A nanobody against adenosylcobinamide kinase

The starting design was a 113-residue nanobody, modelled with all three binding loops against adenosylcobinamide kinase from Lachnospiraceae.

Target sequence: MQLYIGGYAQGKLAYVQEKLKGQEVPVVNDLHLWVKQLLQEGKPAEEIVLQYYKEHPDCIFICDEIGNGIVPMEKQEREYRERVGRLLIRLAEEAETVERIICGMGQKIK

Starting nanobody: DVQLVESGGGLVQPGGSLRLSCAASESPLSRYNTAWYRQGPGEQRELVAVIFPGDTTQYADSVKGRFTISRDNAKNMVYLLMSNLRPEDTAVYYCNRGGIEPWGQGTQVTVSS

The two are predicted to dock like this:
Amino acid sequence: MQLYIGGYAQGKLAYVQEKLKGQEVPVVNDLHLWVKQLLQEGKPAEEIVLQYYKEHPDCIFICDEIGNGIVPMEKQEREYRERVGRLLIRLAEEAETVERIICGMGQKIK
Amino acid sequence: DVQLVESGGGLVQPGGSLRLSCAASESPLSRYNTAWYRQGPGEQRELVAVIFPGDTTQYADSVKGRFTISRDNAKNMVYLLMSNLRPEDTAVYYCNRGGIEPWGQGTQVTVSS
Repeated sequence: MQLYIGGYAQGKLAYVQEKLKGQEVPVVNDLHLWVKQLLQEGKPAEEIVLQYYKEHPDCIFICDEIGNGIVPMEKQEREYRERVGRLLIRLAEEAETVERIICGMGQKIK
Repeated sequence: DVQLVESGGGLVQPGGSLRLSCAASESPLSRYNTAWYRQGPGEQRELVAVIFPGDTTQYADSVKGRFTISRDNAKNMVYLLMSNLRPEDTAVYYCNRGGIEPWGQGTQVTVSS
């Protein structure tokens, strides 16, 4: 699988879409929002996302780096940021490539 | 390319209801996050509702409790059930896979006071 990360509004989706021009691969944009909603519903977010990857091994995840901003006052928001960070570590271990998108440009990490 | 086609828009009185439909012809919508967006006159396109793989849903604060997003995997369709419509809901509504180009033509929803 491929993993693309970066801050809000860094052009992640446009970068990925251009790089994959003419290819039909499953793309999950805004992975951080999917995780947020799964956690709010009391569901096992990591297991669900990893099961999706198991079913779609060629998939692409696009996720915001949500741990780099202002520290939230709410405990639930802090736990959310931590849970996304742990999931991204797990996905990066499995990924064939990991890129960070900054101002519309890709920086290869893996 | 995944081609998404919006339909079901129209004129409705305040407090009325509409159901918008989003059809895909190629890839199963169940594999992607599918979202409804809207753009009012002179406004930027805004996210209204999202349905993720595994049927988790999320809504903009302005529509919570009034709109319901759903997916029918057998028909490869995503729906937006809009209830208790207000004049502020007047917009062109677009269905899209998480912001991936190209955008469809959209479907006009007009709530007349």

Residues are numbered sequentially along each chain, not by an antibody scheme. CDR1 lay along the target's stretch from Glu24 to Asn29, CDR2 covered the helical face around the target's Leu33, Trp34 and Tyr52, and CDR3 reached the target's Leu13 and Gln17. Every structure and change in binding described here was computed, not measured. All substitutions were in the binder, and each variant was made from the running best and compared with it.

We begin with P53R and I100V. Pro53 had rested on the target's Trp34 and Tyr52, and Ile100 on its Leu13. Together, the changes sharply decreased predicted affinity. No reliable pose emerged. Arginine may suit that aromatic surface less well than compact proline, though the shorter valine could share the blame.

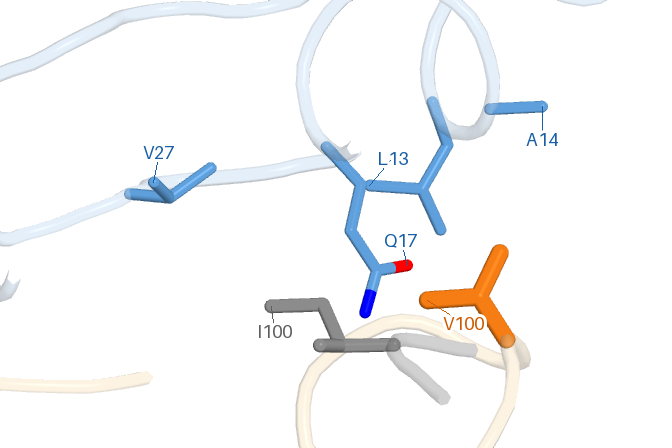
I100V laid onto the earlier pose near target Leu13 and Gln17, with the old side chain gray, the new one orange and target residues blue. In every panel, a dashed line is a polar contact in that particular model; the discussion ignores those that don't recur across predictions.

Next came F52Q and E101Y. Phe52 had packed against the target's Leu33 and Trp34, while Glu101's backbone hydrogen-bonded to target Gln17. The verdict was a probable large impairment. The complex could not be modelled with confidence, perhaps because polar glutamine covers a greasy patch poorly.

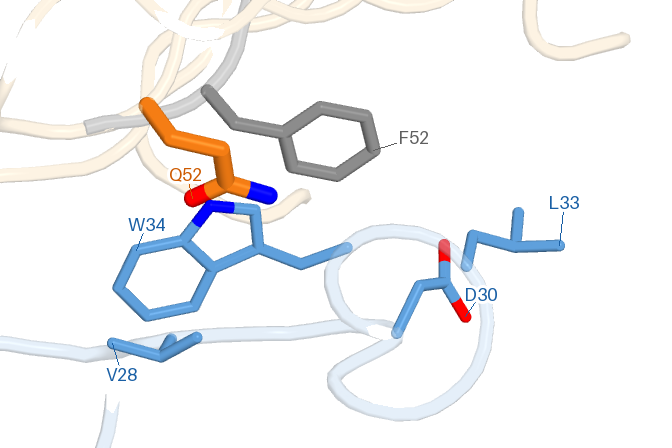
F52Q beside target Leu33 and Trp34.

G54F replaced a glycine that had no steady contact with the target. It was predicted to make the binder more potent, and this variant became the running best. The new ring lay against the target's Trp34, Ile48, Tyr52 and Glu55, and binder Thr56 gained a hydrogen bond to that tryptophan. Phenylalanine probably covered hydrophobic surface that glycine had left bare.

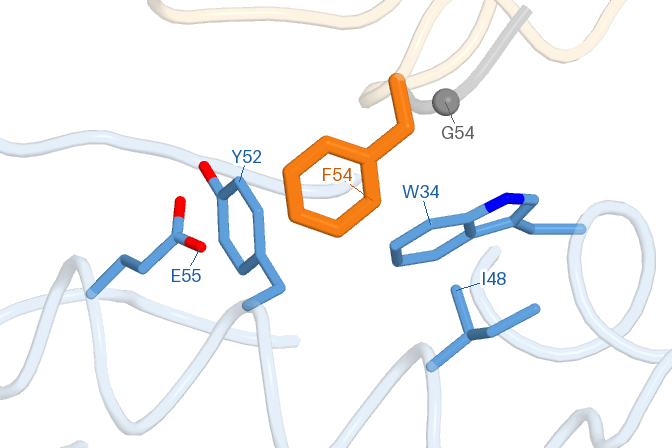
G54F among target Trp34, Ile48, Tyr52 and Glu55.

R31S was paired with F52D. Arg31 now formed a salt bridge with target Glu24 and a backbone hydrogen bond with target Val27; Phe52 still lay on target Leu33 and Trp34. Our calculations indicated that the pair strongly disfavored complex formation. No dependable pose remained. Serine cannot form the salt bridge, and burying aspartate against nonpolar residues is probably costly.

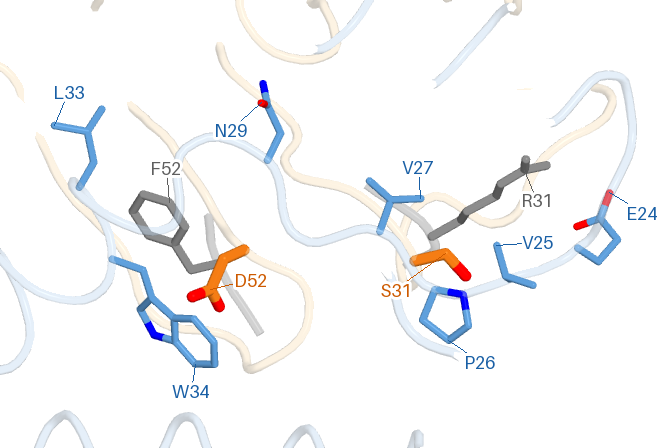
R31S and F52D laid onto the earlier pose near target Glu24, Leu33 and Trp34.

N33W changed an asparagine that touched the target's Asn29 and hydrogen-bonded to its backbone. Predicted affinity fell steeply. The binder found no settled position, suggesting that an indole is too large so close to the target's strand.

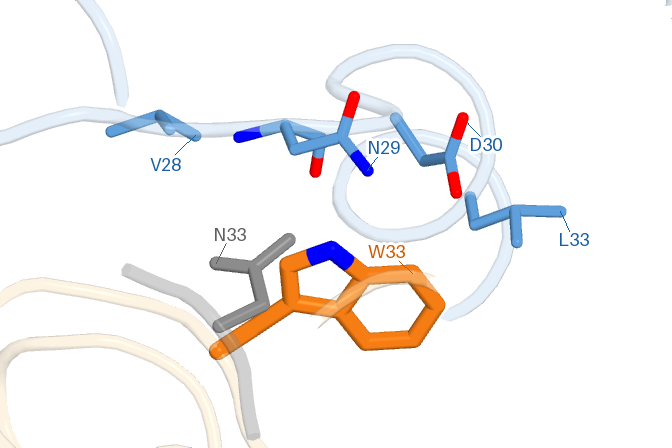
N33W beside target Val28 and Asn29.

R31Y and P53M altered the arginine paired with target Glu24 and the proline on target Trp34 and Tyr52. Binding was expected to decrease greatly. With no trustworthy pose, we can only suspect the lost charge pair, a more flexible CDR2, or both.

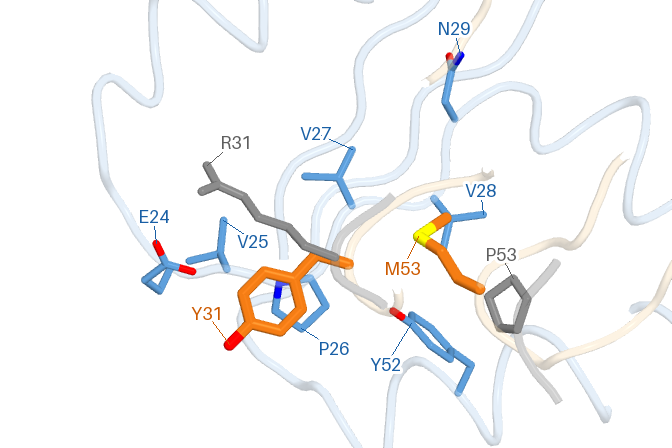
R31Y and P53M laid onto the earlier pose near target Glu24, Val27 and Tyr52.

Then came Y32K and T56Y. Tyr32 had leaned on target Val27, while Thr56 hydrogen-bonded to target Trp34 and touched its neighbors Gln37 and Leu38. The changes markedly lowered predicted affinity. The placement became uncertain; lysine may be a poor partner for valine, and tyrosine may overfill the threonine's niche.

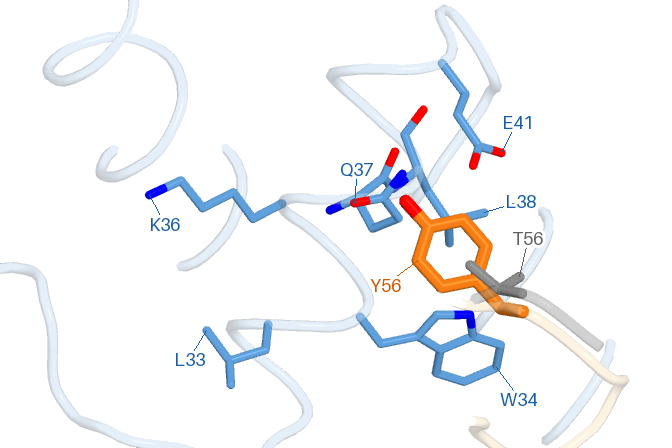
T56Y laid onto the earlier pose near target Trp34, Gln37 and Leu38.

Y32F and P53F put phenylalanines where tyrosine had met target Val27 and proline had met target Trp34 and Tyr52. This was a probable severe impairment, with no credible pose. Losing a hydroxyl looks milder than swapping proline for a bulky ring, but the two effects were not separated.

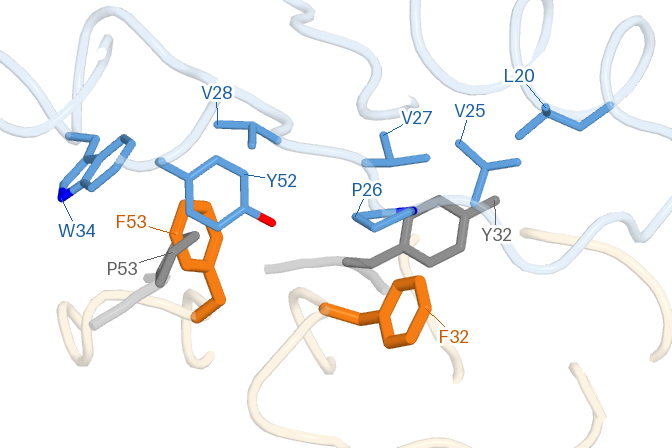
Y32F and P53F near target Val27, Trp34 and Tyr52.

P53T and I100L changed that same proline and the isoleucine lying on target Leu13 and Gln17. They were predicted to leave the binder far less potent. Again the pose was unresolved. Even a small replacement lacks proline's backbone constraint, which may matter here, although leucine's different branching could also have contributed.

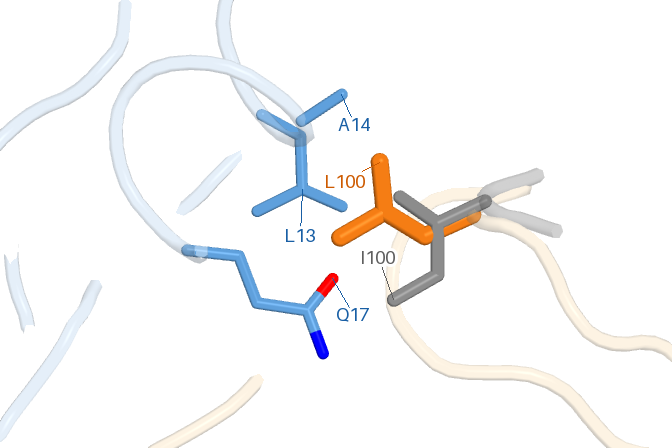
I100L laid onto the earlier pose near target Leu13 and Gln17.

N33I came with G98N. Asn33 had bonded to the backbone of target Asn29, and Gly98 only grazed target Leu13, Asn29 and Asp30. The calculations weighed heavily against complex formation and gave no firm pose. Isoleucine's side chain cannot make that hydrogen bond, and asparagine might crowd the glycine's place.

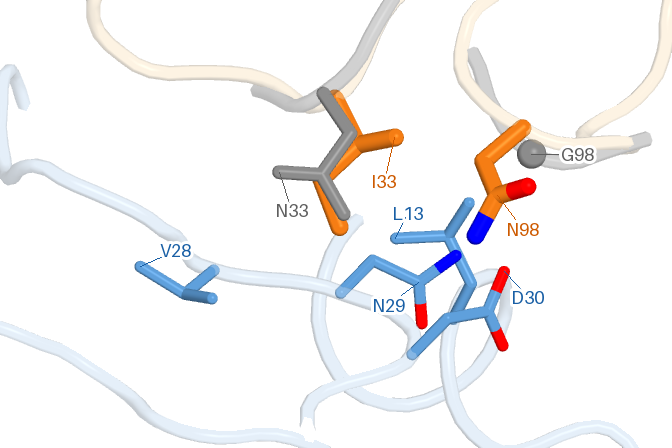
N33I and G98N laid onto the earlier pose near target Leu13, Asn29 and Asp30.

T57N and Q58E followed. Thr57 had brushed the target's Gln37 and Glu41, and Gln58 had packed against the same glutamine. Predicted affinity dropped a long way. No convincing pose survived, and such modest contacts do not explain why.

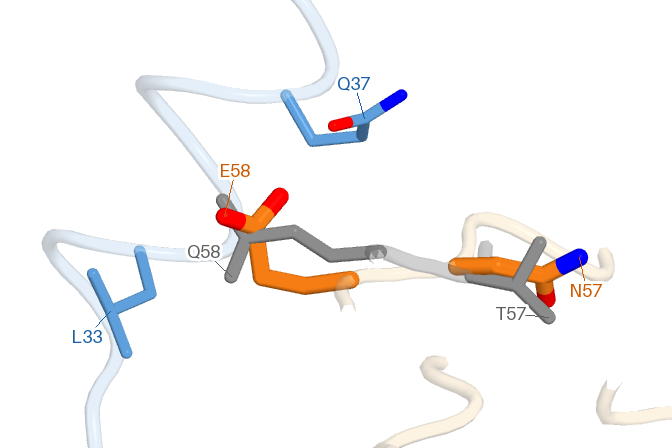
T57N and Q58E near target Leu33 and Gln37.

N33L, on its own, replaced the asparagine bonded to the backbone of target Asn29. Binding was expected to decrease sharply, and no pose could be trusted. Since leucine is close to asparagine in size, the missing polar group seems a likelier cause than bulk alone.

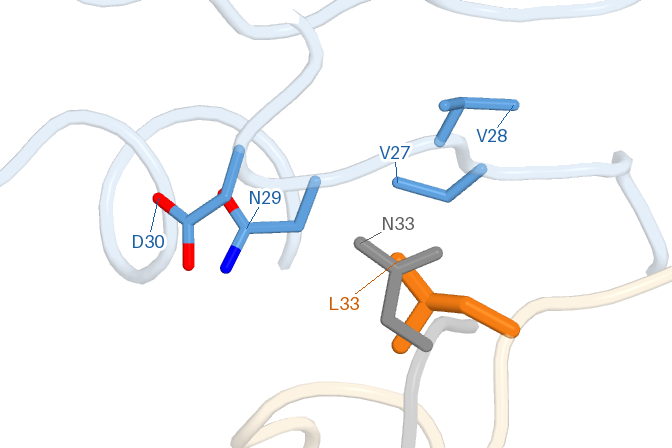
N33L beside target Val28 and Asn29.

N33S changed that asparagine again, this time with Q58Y at the glutamine touching target Gln37. The pair increased predicted affinity and was carried forward. Ser33 kept the hydrogen bond to the backbone of target Asn29 and packed on target Val28, while Tyr58 met target Leu33. Binder Phe52, Pro53 and Ile100 picked up target Asp30, Val28 and Val27 respectively, though Ile100 left target Leu13. A smaller polar residue may have let the binder sit closer, but the tyrosine's packing could matter as much.

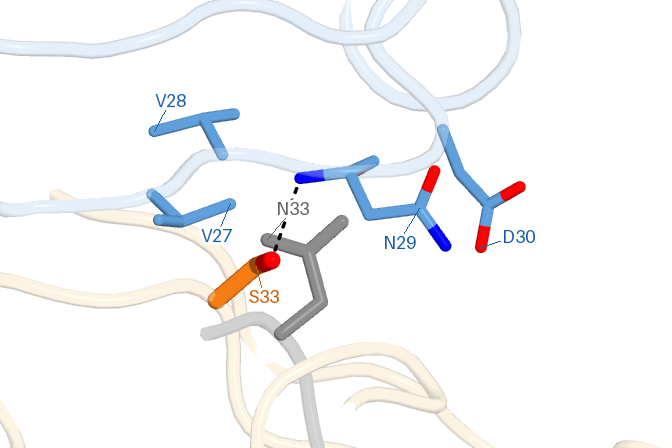
N33S beside target Val27, Val28 and Asn29.

F52W was combined with G98S. Phe52 had covered target Asp30, Leu33 and Trp34, and Gly98's backbone had bonded to target Asn29. The result was a probable impairment. Trp52 reached target Gln37 instead of Asp30, and Ser98 kept the backbone bond while packing on that asparagine. However, binder Ser33 and Thr56 lost their hydrogen bonds, and Pro53 left target Val28. The added bulk may have nudged the loops out of place.

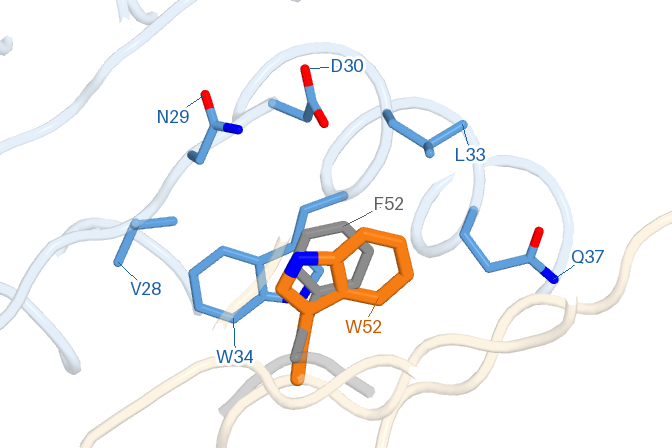
F52W near target Asp30, Leu33, Trp34 and Gln37.

R31K came with E101T. Arg31 by now packed on target Pro26 and His56, with a backbone bond to target Tyr52, and Glu101 touched target Gln17. The pair was predicted to make the binder much more potent, giving a new running best. Lys31 kept arginine's contacts, and Thr101 only skimmed the glutamine. Binder Tyr32 gained a hydrogen bond to the backbone of target Val25, and Ile100 gained packing on target Val16 and a backbone bond to target Gln17, while Gly98 lost its bond. The benefit may have come through these neighbors settling; neither substitution can be credited alone.

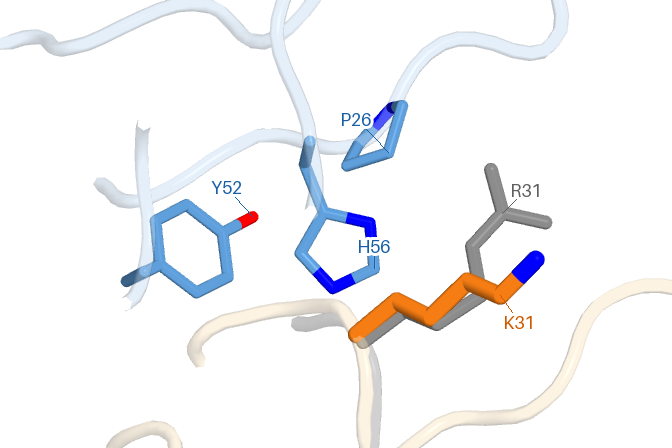
R31K near target Pro26, Tyr52 and His56.

F52Y and Y58F added one hydroxyl and removed another. Phe52 had sat on target Val28, Asp30, Leu33 and Trp34, and Tyr58 on target Leu33. Our calculations indicated that the exchange strongly disfavored complex formation. Yet Tyr52 kept most of the packing and hydrogen-bonded to the backbone of target Asp30 and Trp34, and Phe58 still met the leucine. The contacts do not explain this loss, though burying a hydroxyl can cost more than its bonds repay.

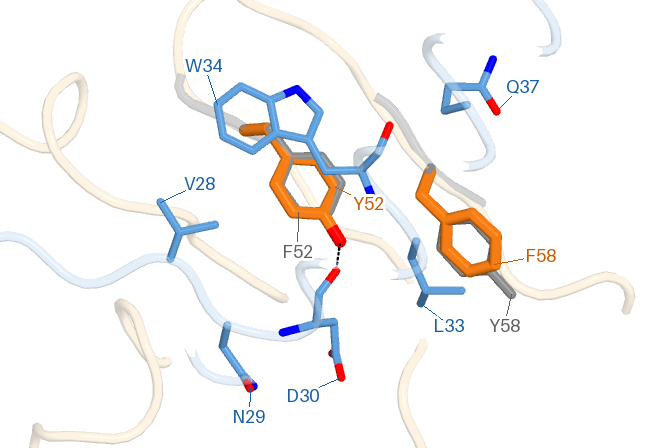
F52Y and Y58F near target Asp30, Leu33 and Trp34.

P53G and T56D replaced the proline on target Val28, Trp34 and Tyr52 and the threonine bonded to that tryptophan. Predicted affinity fell drastically, leaving no well-defined pose. Glycine probably loosened the loop, and aspartate may have been unwelcome near the target's Leu38 and Glu41.

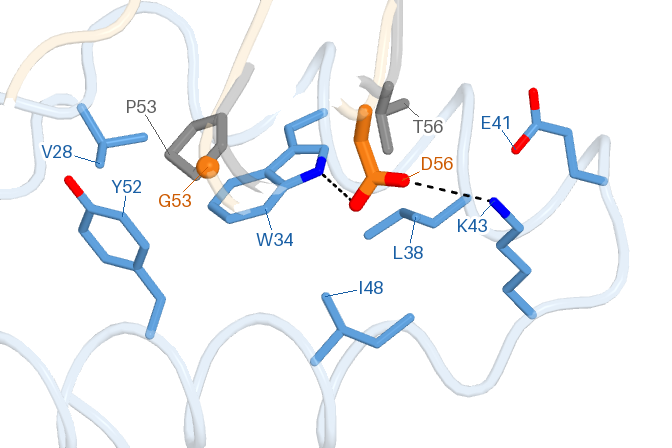
P53G and T56D near target Trp34, Leu38, Glu41 and Tyr52.

Y32M was joined by S33N. Tyr32 had lain along target Val25, Pro26 and Val27, bonding to the first one's backbone; Ser33 had bonded to the backbone of target Val27 and Asn29. Binding was expected to decrease substantially. Met32 touched only the proline, which binder Lys31 no longer reached. Asn33 kept the bond to target Asn29 but not to Val27. CDR1's looser hold probably outweighed contacts regained by binder Phe54 and Gly98.

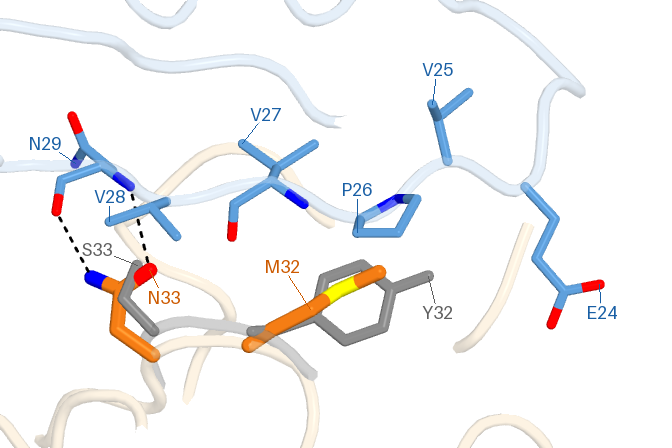
Y32M and S33N along target Val25, Pro26, Val27 and Asn29.

E26H came with T56M. Glu26 had sat near the like-charged target Glu24, and Thr56 had bonded to target Trp34 while packing on target Gln37 and Leu38. The changes greatly decreased predicted affinity. His26 made no steady contact. Met56 extended to target Glu41 and Lys43 but lost the hydrogen bond, and binder Phe54 traded target Glu55 for Trp34. Less repulsion and wider packing apparently did not make up for the threonine's fit.

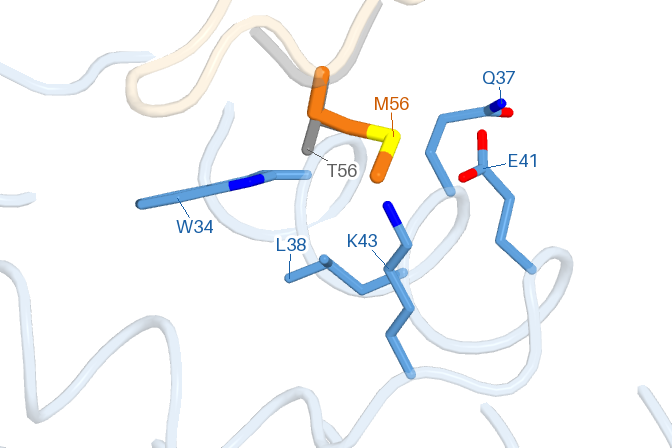
T56M near target Trp34, Gln37, Leu38, Glu41 and Lys43.

The best design overall carried R31K, N33S, G54F, Q58Y and E101T. It was predicted to bind far better than the start, with a confidently modelled interface.

Final nanobody: DVQLVESGGGLVQPGGSLRLSCAASESPLSKYSTAWYRQGPGEQRELVAVIFPFDTTYYADSVKGRFTISRDNAKNMVYLLMSNLRPEDTAVYYCNRGGITPWGQGTQVTVSS

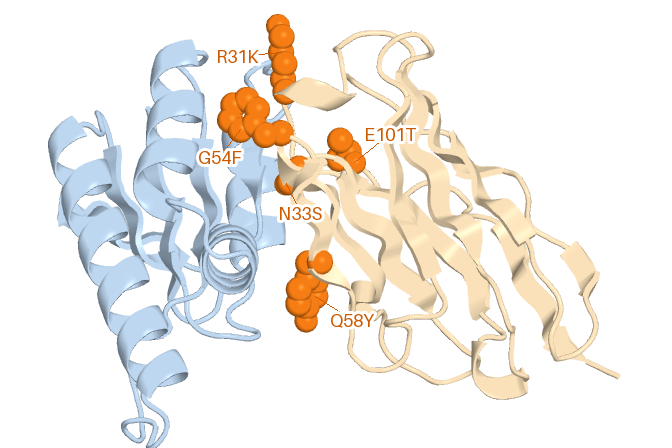
The whole final complex, with the target pale blue, the binder pale orange and side chains that differ from the start as orange spheres.

What, then, does this target want? On the surface around its Leu33, Trp34, Ile48 and Tyr52, the predictions favor hydrophobic rings from the binder: Phe52, Pro53, Tyr58 and Phe54, the only gain traced to a single substitution. Beside them, they favor compact Thr56 hydrogen-bonding to the target's Trp34. Along the target's stretch from Val25 to Asn29, they favor binder Lys31 and Tyr32, followed by a small polar residue such as Ser33 that can bond to the target's backbone. At the target's Val16, Gln17 and Leu20, they favor binder Ile100 for packing, with a small Thr101 next to it.

The clearest thing to avoid is a large or purely hydrophobic side chain at binder position 33. Every variant replacing binder Tyr32, Phe52, Pro53, Thr56 or Ile100 also fared worse, though always with a second substitution, so the case for keeping each is less direct. Extra contacts alone were no guarantee; the predictions favor covering bare hydrophobic surface while preserving the hydrogen bonds to the target's strand and its Trp34.